# Fitting a helical minibinder to a Thalassospira DUF2513 protein

The surface covered by this binder, on a DUF2513 domain-containing protein from Thalassospira, was mostly loop. One long stretch ran from an aspartate through several hydrophobic residues to a pair of arginines, then on to a proline, a leucine and a serine. Beside it lay a short polar turn between two strands.

Target sequence: MVLNLFVGRRDSMHRDDSYLRDLLMEIEDSPDIVFITRRPLSASAELKKQNHHLELLCDCGFLARVNDNAYRLTSAGHDFTQALRNETIWSKTRSKVAEAGGYVTLEILSTIAIGYLKQEISKATGLTL

Starting binder, 89 residues: SPNLTKEDKIKQKEIKKLEKKAKELNKILNELEAEEYYLIKKIKEYYKELGDPKEAEKQVKKLKKIYAPLLDEDIELQKQVYRQIGKLQ

Computed backbone of the complex, before any changes:
Amino acid sequence: MVLNLFVGRRDSMHRDDSYLRDLLMEIEDSPDIVFITRRPLSASAELKKQNHHLELLCDCGFLARVNDNAYRLTSAGHDFTQALRNETIWSKTRSKVAEAGGYVTLEILSTIAIGYLKQEISKATGLTL
Amino acid sequence: SPNLTKEDKIKQKEIKKLEKKAKELNKILNELEAEEYYLIKKIKEYYKELGDPKEAEKQVKKLKKIYAPLLDEDIELQKQVYRQIGKLQ
């Protein structure tokens, strides 16, 4: 069904795009090669939300799992994070998602953000990307 | 070349040894977290029977202060192992 792109978000187990952006920037800004998470038996809601987003990023190839609870930011993850880090690109990306009905897949979200980044580079360099 | 193949096998053995060390540190981390969880559960059960949930909160906070540096040290050791692996690649 083509219209399955429209999903409202109401709880912590759904994808939170602002949180995902902040998480990616945190991982990229870290001096450590890997991001290590915890999975205790009684994890807090905050930790469950973090682990959920780490897995979503792995599923799309933006993180690579290097051990049971250790992740590495991939080259694609760095490219996506670079696009998301720009406030103008982020604002345009959120607006485009809103035009699409408020939800797109993570793959489509990254395509939109990277597309705006390429547009910015093209303006700055005169190159067609 | 044959020399690069021999050196590559030596590096791969060292990397696997380091990966095993990282897995052992992660197992220790999980054991520490399980111990903390169990003790928190016992503290809450004890003070629930006494009707004193504020004292339970105080004791849980003290326990977390004891465990936090142990968990942080384990995580730092895991990071050091991964840095060593990175140097071999």

All structures here were computer models of the two proteins together, and all outcomes were predicted from those models rather than measured.

The starting binder met the target with two helices. On helix 1, K23 and N26 touched the target's turn at N67 and N69, E33 formed a salt bridge with target R38, and Y37 rested on target S42. On helix 2, I75 and Q78 lay against target I36, K79 and R83 paired with target D32, and Y82 reached across target V34, V66 and A70. Each round made one or two substitutions in the best design so far, beginning with this binder.

Round 1. I75->M, on helix 2, left predicted affinity about the same. The longer, more flexible methionine kept the contact with target I36 and also reached R38, while binder K79 settled against target I36. The added contact brought no clear advantage, and isoleucine stayed.

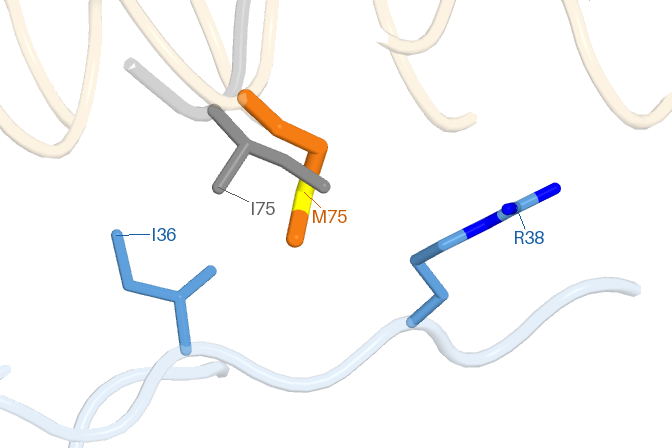
I75->M beside target I36 and R38, with the old side chain in gray, the new one in orange and target residues in blue. Each close-up shows one of several predicted models, with close polar atoms joined by dashes; the text follows the consensus of the predictions, so the two can differ.

Round 2. Y82->H, further along helix 2, had a negative predicted effect and was dropped. Tyrosine had covered target V34, V66 and A70 and hydrogen-bonded to N67, but with histidine the model could not place the binder reliably. A smaller, more polar ring was probably a poor cover for that hydrophobic patch.

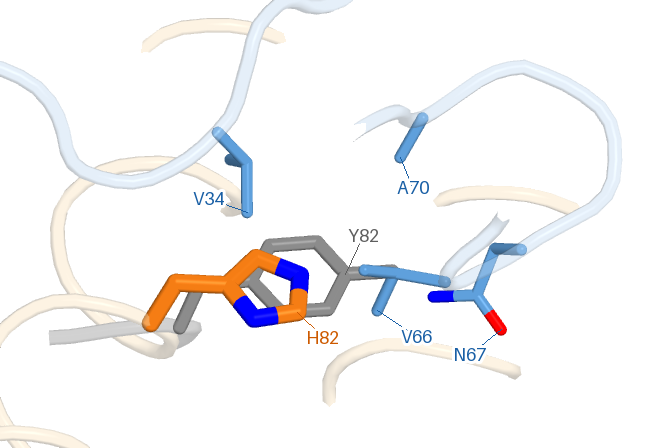
Y82->H with target V34, V66, N67 and A70.

Round 3. Together, A22->K on helix 1 and Q78->R on helix 2 made the design less likely to bind, by the model. The alanine had only grazed target N67, and the glutamine had leaned on target I36. The variant had no dependable binding position and was set aside. Two long, positive side chains may have been hard to accommodate, though neither was tested alone.

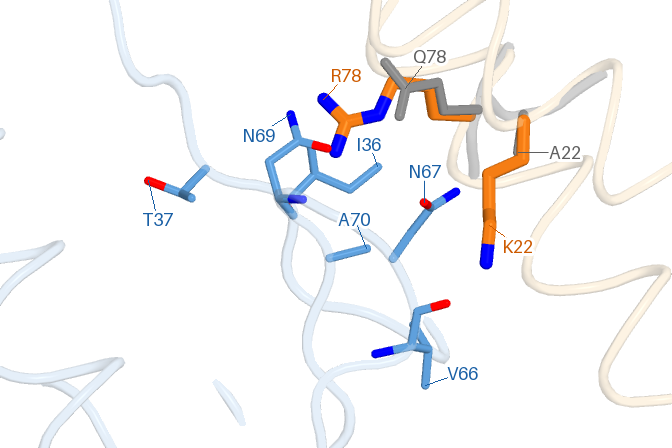
Q78->R and A22->K laid onto the earlier design's pose, near target I36, T37, V66, N67, N69 and A70.

Round 4. The predicted effect of E19->H and E33->Q, both on helix 1, was neutral. Position 19 lost a faint touch on target N67, and position 33 exchanged its salt bridge to target R38 for a hydrogen bond to the R39 backbone. The binder shifted, with its N30 replacing its N26 as a hydrogen-bond partner of target N69. Gains and losses seemed to cancel, and neither substitution was kept.

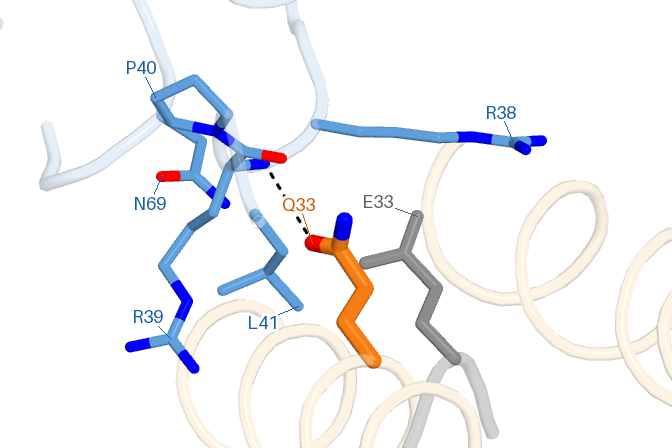
E33->Q with target R38, R39, P40, L41 and N69.

Round 5. With K23->Q on helix 1, the design was about as likely to bind as before, by the model. Lysine had rested against target N67, whereas glutamine hydrogen-bonded to it. Such a bond can be worth little when it replaces bonds to water, which may have been the case here. Lysine remained.

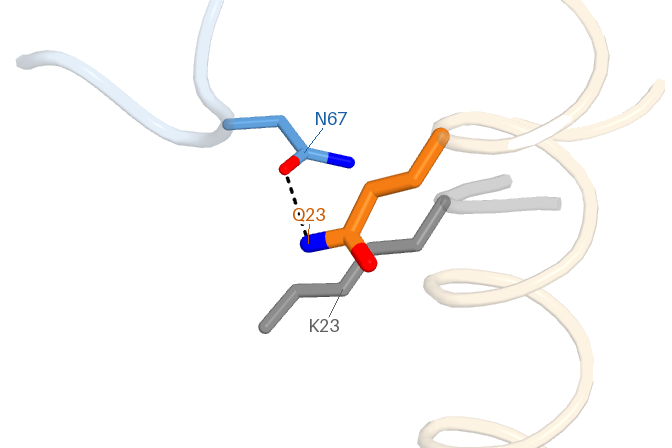
K23->Q next to target N67.

Round 6. E33->R and Y82->W, one on each helix, decreased predicted affinity and were discarded. No trustworthy arrangement of the complex emerged. Arginine put a positive charge where glutamate had paired with target R38, and tryptophan brought a bulkier ring to the patch around target V34 and V66. Repulsion, crowding or both could have been responsible.

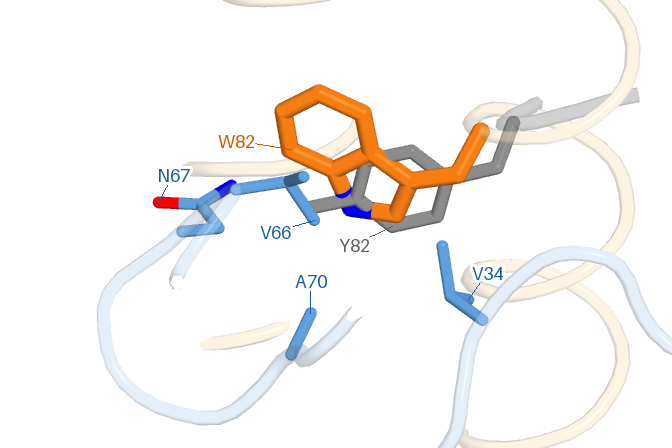
Y82->W laid onto the earlier design's pose, with target V34, V66, N67 and A70.

Round 7. Pairing E19->Q on helix 1 with Q78->L on helix 2 made little difference to predicted affinity. Q19 had no lasting contact, and leucine, although more hydrophobic than glutamine, only brushed target I36. New contacts elsewhere, including binder Y37 against target L41, did not tip the balance, and the pair was not carried forward.

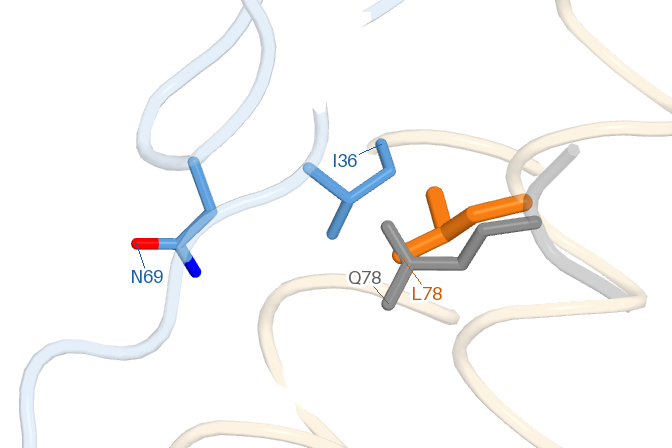
Q78->L with target I36 and N69.

Round 8. After L71->R on helix 2, the design was less likely to bind, by the model. Leucine had sat just within reach of target R38, and the arginine variant could not be positioned with confidence. Repulsion between the two arginines was a plausible cause. Leucine was retained.

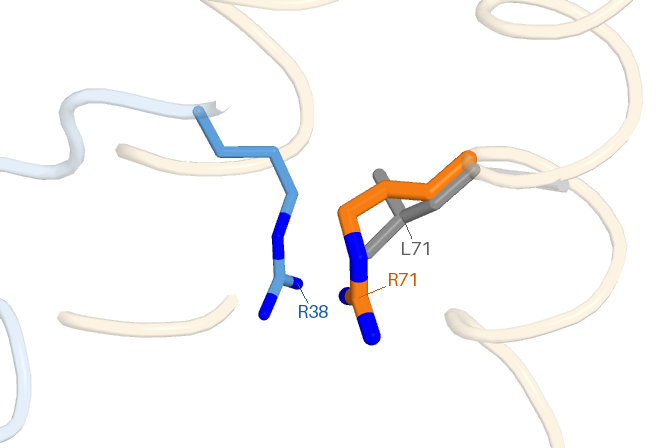
L71->R laid onto the earlier design's pose, beside target R38.

Round 9. For K79->L with Y82->D, both on helix 2, the predicted effect was negative. The first removed the charge that had paired with target D32, and the second put a small acid where a ring had covered target V34, V66 and A70. Either could explain why the binder's placement became uncertain, and both were dropped.

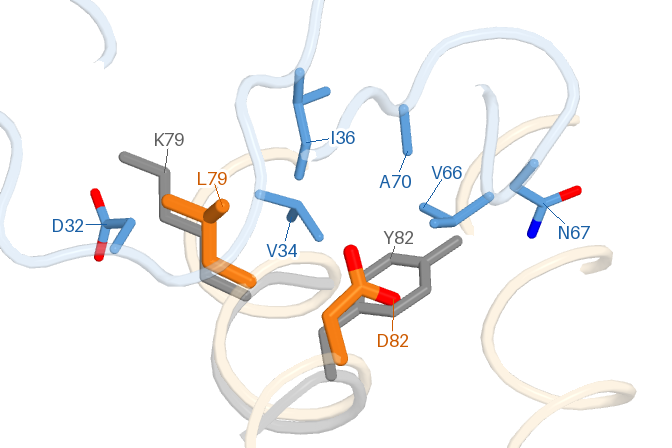
Y82->D and K79->L laid onto the earlier design's pose, with target D32, V34, I36, V66, N67 and A70.

Round 10. E33->Q and Y37->H, a turn apart on helix 1, left predicted affinity essentially unchanged. Glutamine again gave up the salt bridge to target R38 and bonded to the R39 backbone. Histidine kept tyrosine's contact with target S42, and also lay against L41 and hydrogen-bonded to its backbone. This looked like an equivalent way to hold the loop, and the starting binder remained the best design so far.

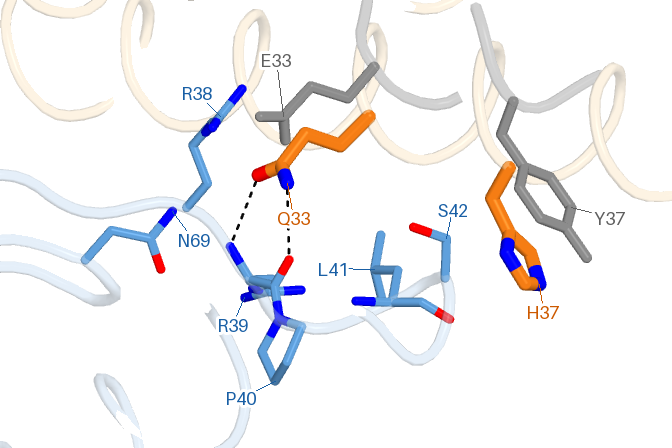
E33->Q and Y37->H with target R38 through S42 and N69.

Round 11. L29->I, on helix 1, decreased predicted affinity and was not kept. Leucine had made no consistent contact with the target, so the contacts did not explain why the variant lacked a reliable placement. Isoleucine branches close to the backbone and suits helices less well, which may have mattered.

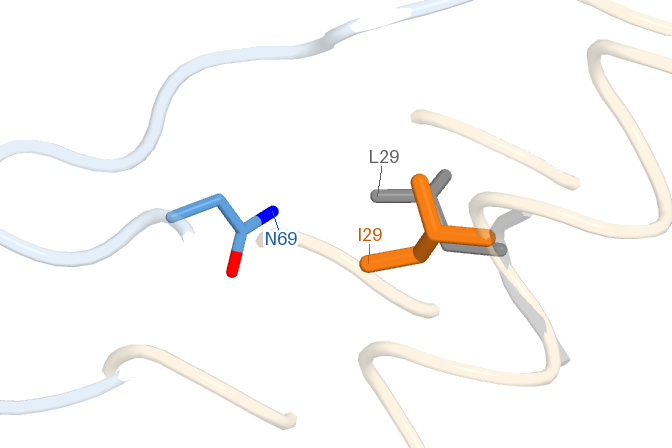
L29->I laid onto the earlier design's pose, near target N69.

Round 12. E33->D, on helix 1, had a large positive predicted effect. Aspartate, one carbon shorter than glutamate, no longer lay along target R38 but preserved the salt bridge to it and the contact with P40. Elsewhere, binder N30 hydrogen-bonded to target N69, binder Y37 met target L41, and binder I75 reached target R38. Those same additions had appeared in round 7 without benefit, so the likelier explanation was the shorter acid itself, holding the salt bridge with less flexibility to lose. This became the best design so far.

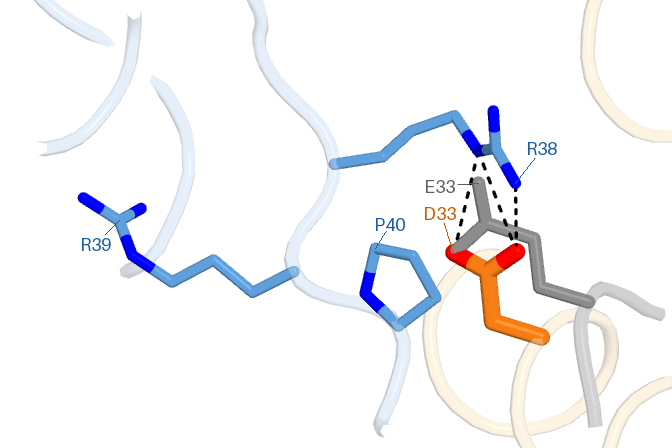
E33->D with target R38, R39 and P40.

Round 13. With L29->F and E36->D on helix 1, predicted affinity decreased sharply. In the D33 design, L29 had come to rest on target R38, and E36 had skimmed the same arginine. The variant found no convincing position and was discarded. The large ring may have crowded R38, but the shorter acid at position 36 could also have contributed.

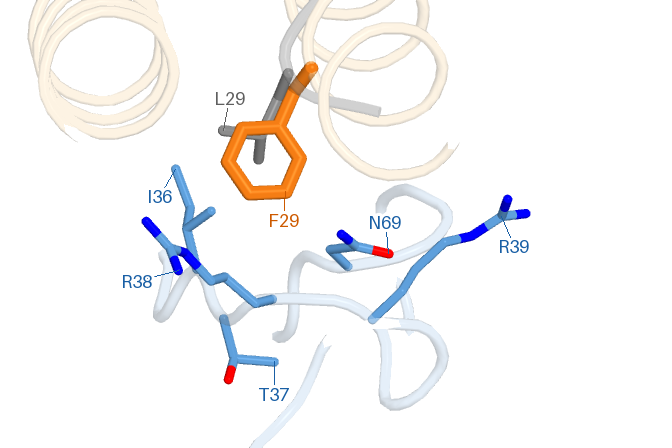
L29->F with target I36, T37, R38, R39 and N69.

Round 14. N26->D, on helix 1, made the design more likely to bind, by the model. Asparagine had touched target N67 and N69 and hydrogen-bonded to the latter. Aspartate kept these contacts and added hydrogen bonds to the backbone of target D68 and N69, while binder L29 gained contact with target N69 and binder K79 with target I36. A carboxylate is a good acceptor for the backbone NH groups of a turn, which apparently outweighed the nearby negative charge of D68. D26 joined D33 in the best design so far.

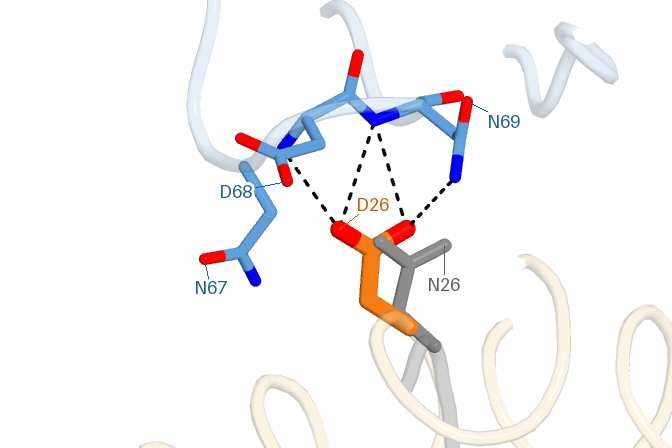
N26->D with target N67, D68 and N69.

Round 15. The predicted effect of K79->W, on helix 2, was negative. Tryptophan still touched target D32 and I36 and made a hydrogen bond to the V34 backbone, but the salt bridge to D32 was gone. The new ring seemingly did not fit well enough to repay that loss, and lysine stayed.

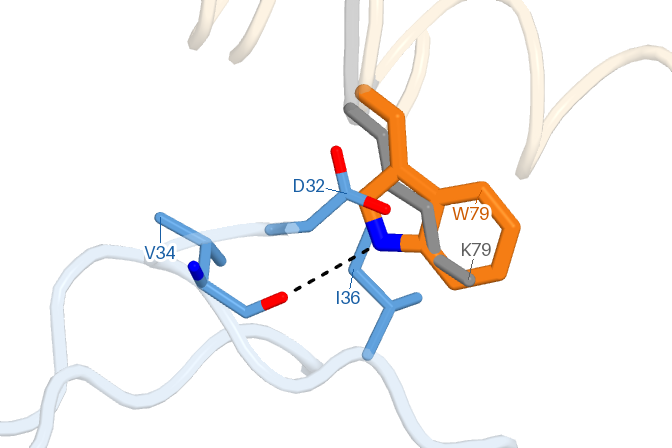
K79->W with target D32, V34 and I36.

Round 16. K41->Q, on helix 1, had no appreciable predicted effect and was not adopted. Neither side chain made persistent contact with the target, consistent with a position outside the interface.

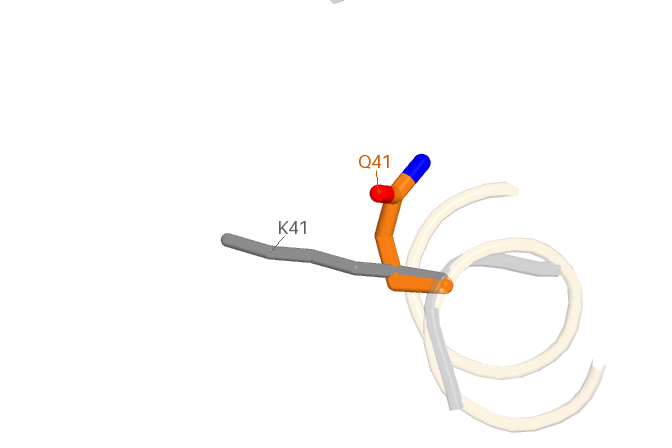
K41->Q, with no target residue close enough to be drawn.

Round 17. D33->Q on helix 1 and I75->T on helix 2 made the design far less likely to bind, by the model. Glutamine removed the charge facing target R38, and threonine shrank the hydrophobic side chain that had spanned target I36 and R38. The complex could no longer be modelled with confidence, and both were rejected. Since glutamine variants had only matched glutamate earlier, losing D33 plausibly mattered, though its share could not be separated from threonine's.

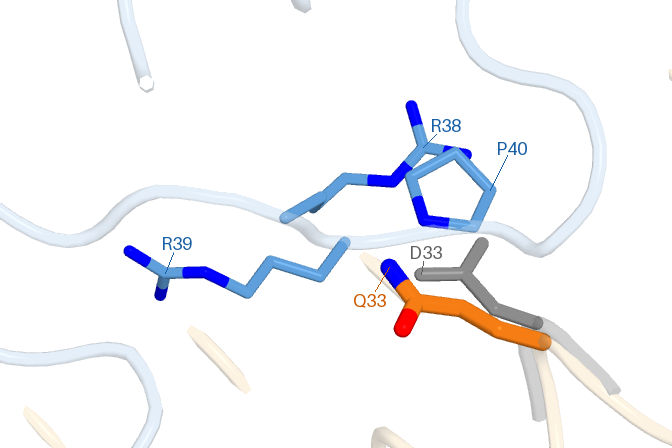
D33->Q laid onto the earlier design's pose, with target R38, R39 and P40.

Round 18. I66->K and K79->Y, both on helix 2, increased predicted affinity. Binder position 66 had no regular target contact before or after. At position 79, tyrosine gave up the salt bridge but lay across target D32, V34 and I36 and hydrogen-bonded to the I36 backbone, while binder Y82 gained contact with target I33 and I36. This broader fit may have repaid the lost charge where tryptophan had not. The contacts pointed toward Y79, but no variant isolated it, and both substitutions entered the best design so far.

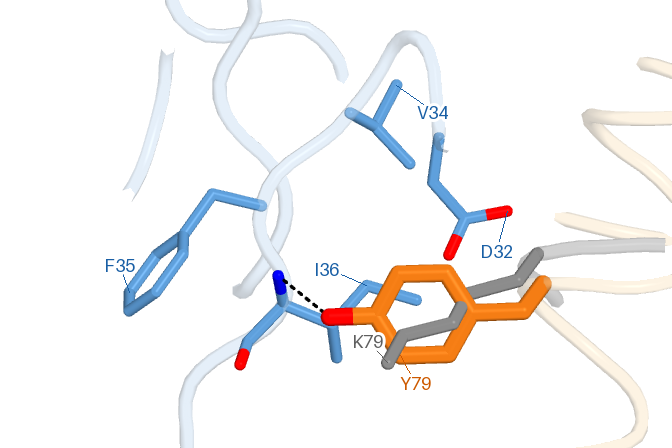
K79->Y with target D32, V34, F35 and I36.

Round 19. When D26->Y on helix 1 was combined with Y79->F on helix 2, predicted affinity decreased. Y26 still touched target D68 and N69 but made none of aspartate's hydrogen bonds. F79 covered the same residues as tyrosine but, lacking the hydroxyl, lost the bond to the target I36 backbone. Binder L29 and N30 also lost contacts, while binder Y38 and Q78 gained some. The missing hydrogen bonds were a likely cause, at either position or both, and neither substitution was kept.

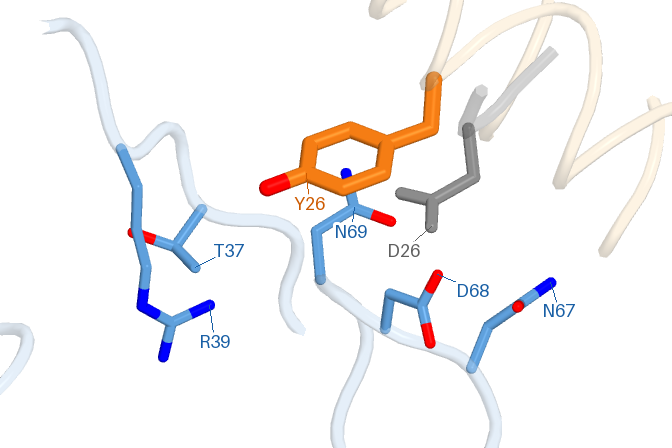
D26->Y with target T37, R39, N67, D68 and N69.

The best design overall came from round 18 and carried N26->D, E33->D, I66->K and K79->Y. By the model, it was far more likely to bind than the starting binder, and its interface was predicted with confidence.

Final binder: SPNLTKEDKIKQKEIKKLEKKAKELDKILNELDAEEYYLIKKIKEYYKELGDPKEAEKQVKKLKKKYAPLLDEDIELQYQVYRQIGKLQ

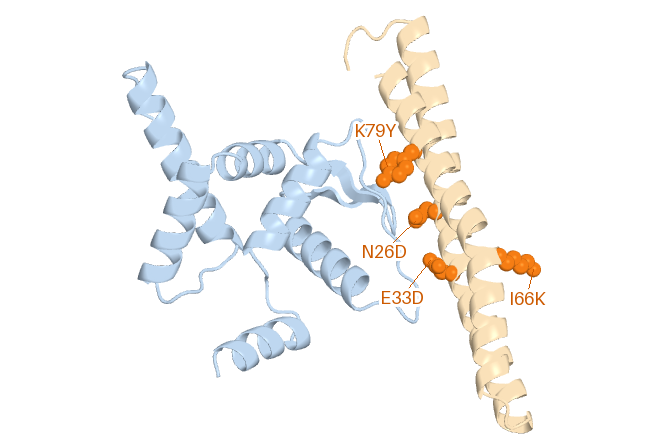
The whole final complex, with the target in pale blue, the binder in pale orange and side chains that differ from the start as orange spheres.

On helix 1, the predictions favored two short acids, each supported by a single substitution. Aspartate at binder position 33 paired with target R38 and did far better than glutamate, while aspartate at position 26 held the backbone of the target's turn at D68 and N69. Around them, binder L29 lay against target R38 and N69, binder N30 hydrogen-bonded to the turn, and binder Y37 covered target L41 and S42.

On helix 2, they favored tyrosines at positions 79 and 82, whose rings covered the hydrophobic patch around target V34 and I36 while also offering hydrogen bonds. Binder I75 and Q78 added packing on target I36, and binder R83 maintained a salt bridge to target D32.

The predictions argued against histidine at binder position 82, tryptophan at 79, isoleucine at 29 and arginine at 71, close to target R38. With less certainty, because the substitutions came in pairs, they also disfavored arginine at 33, tryptophan or aspartate at 82, phenylalanine at 29, and giving up the hydrogen bonds at 26 and 79. Extra contacts alone often changed little: the preferred binder set short acids against the target's arginine and turn, and hydrogen-bonding rings over its hydrophobic patch.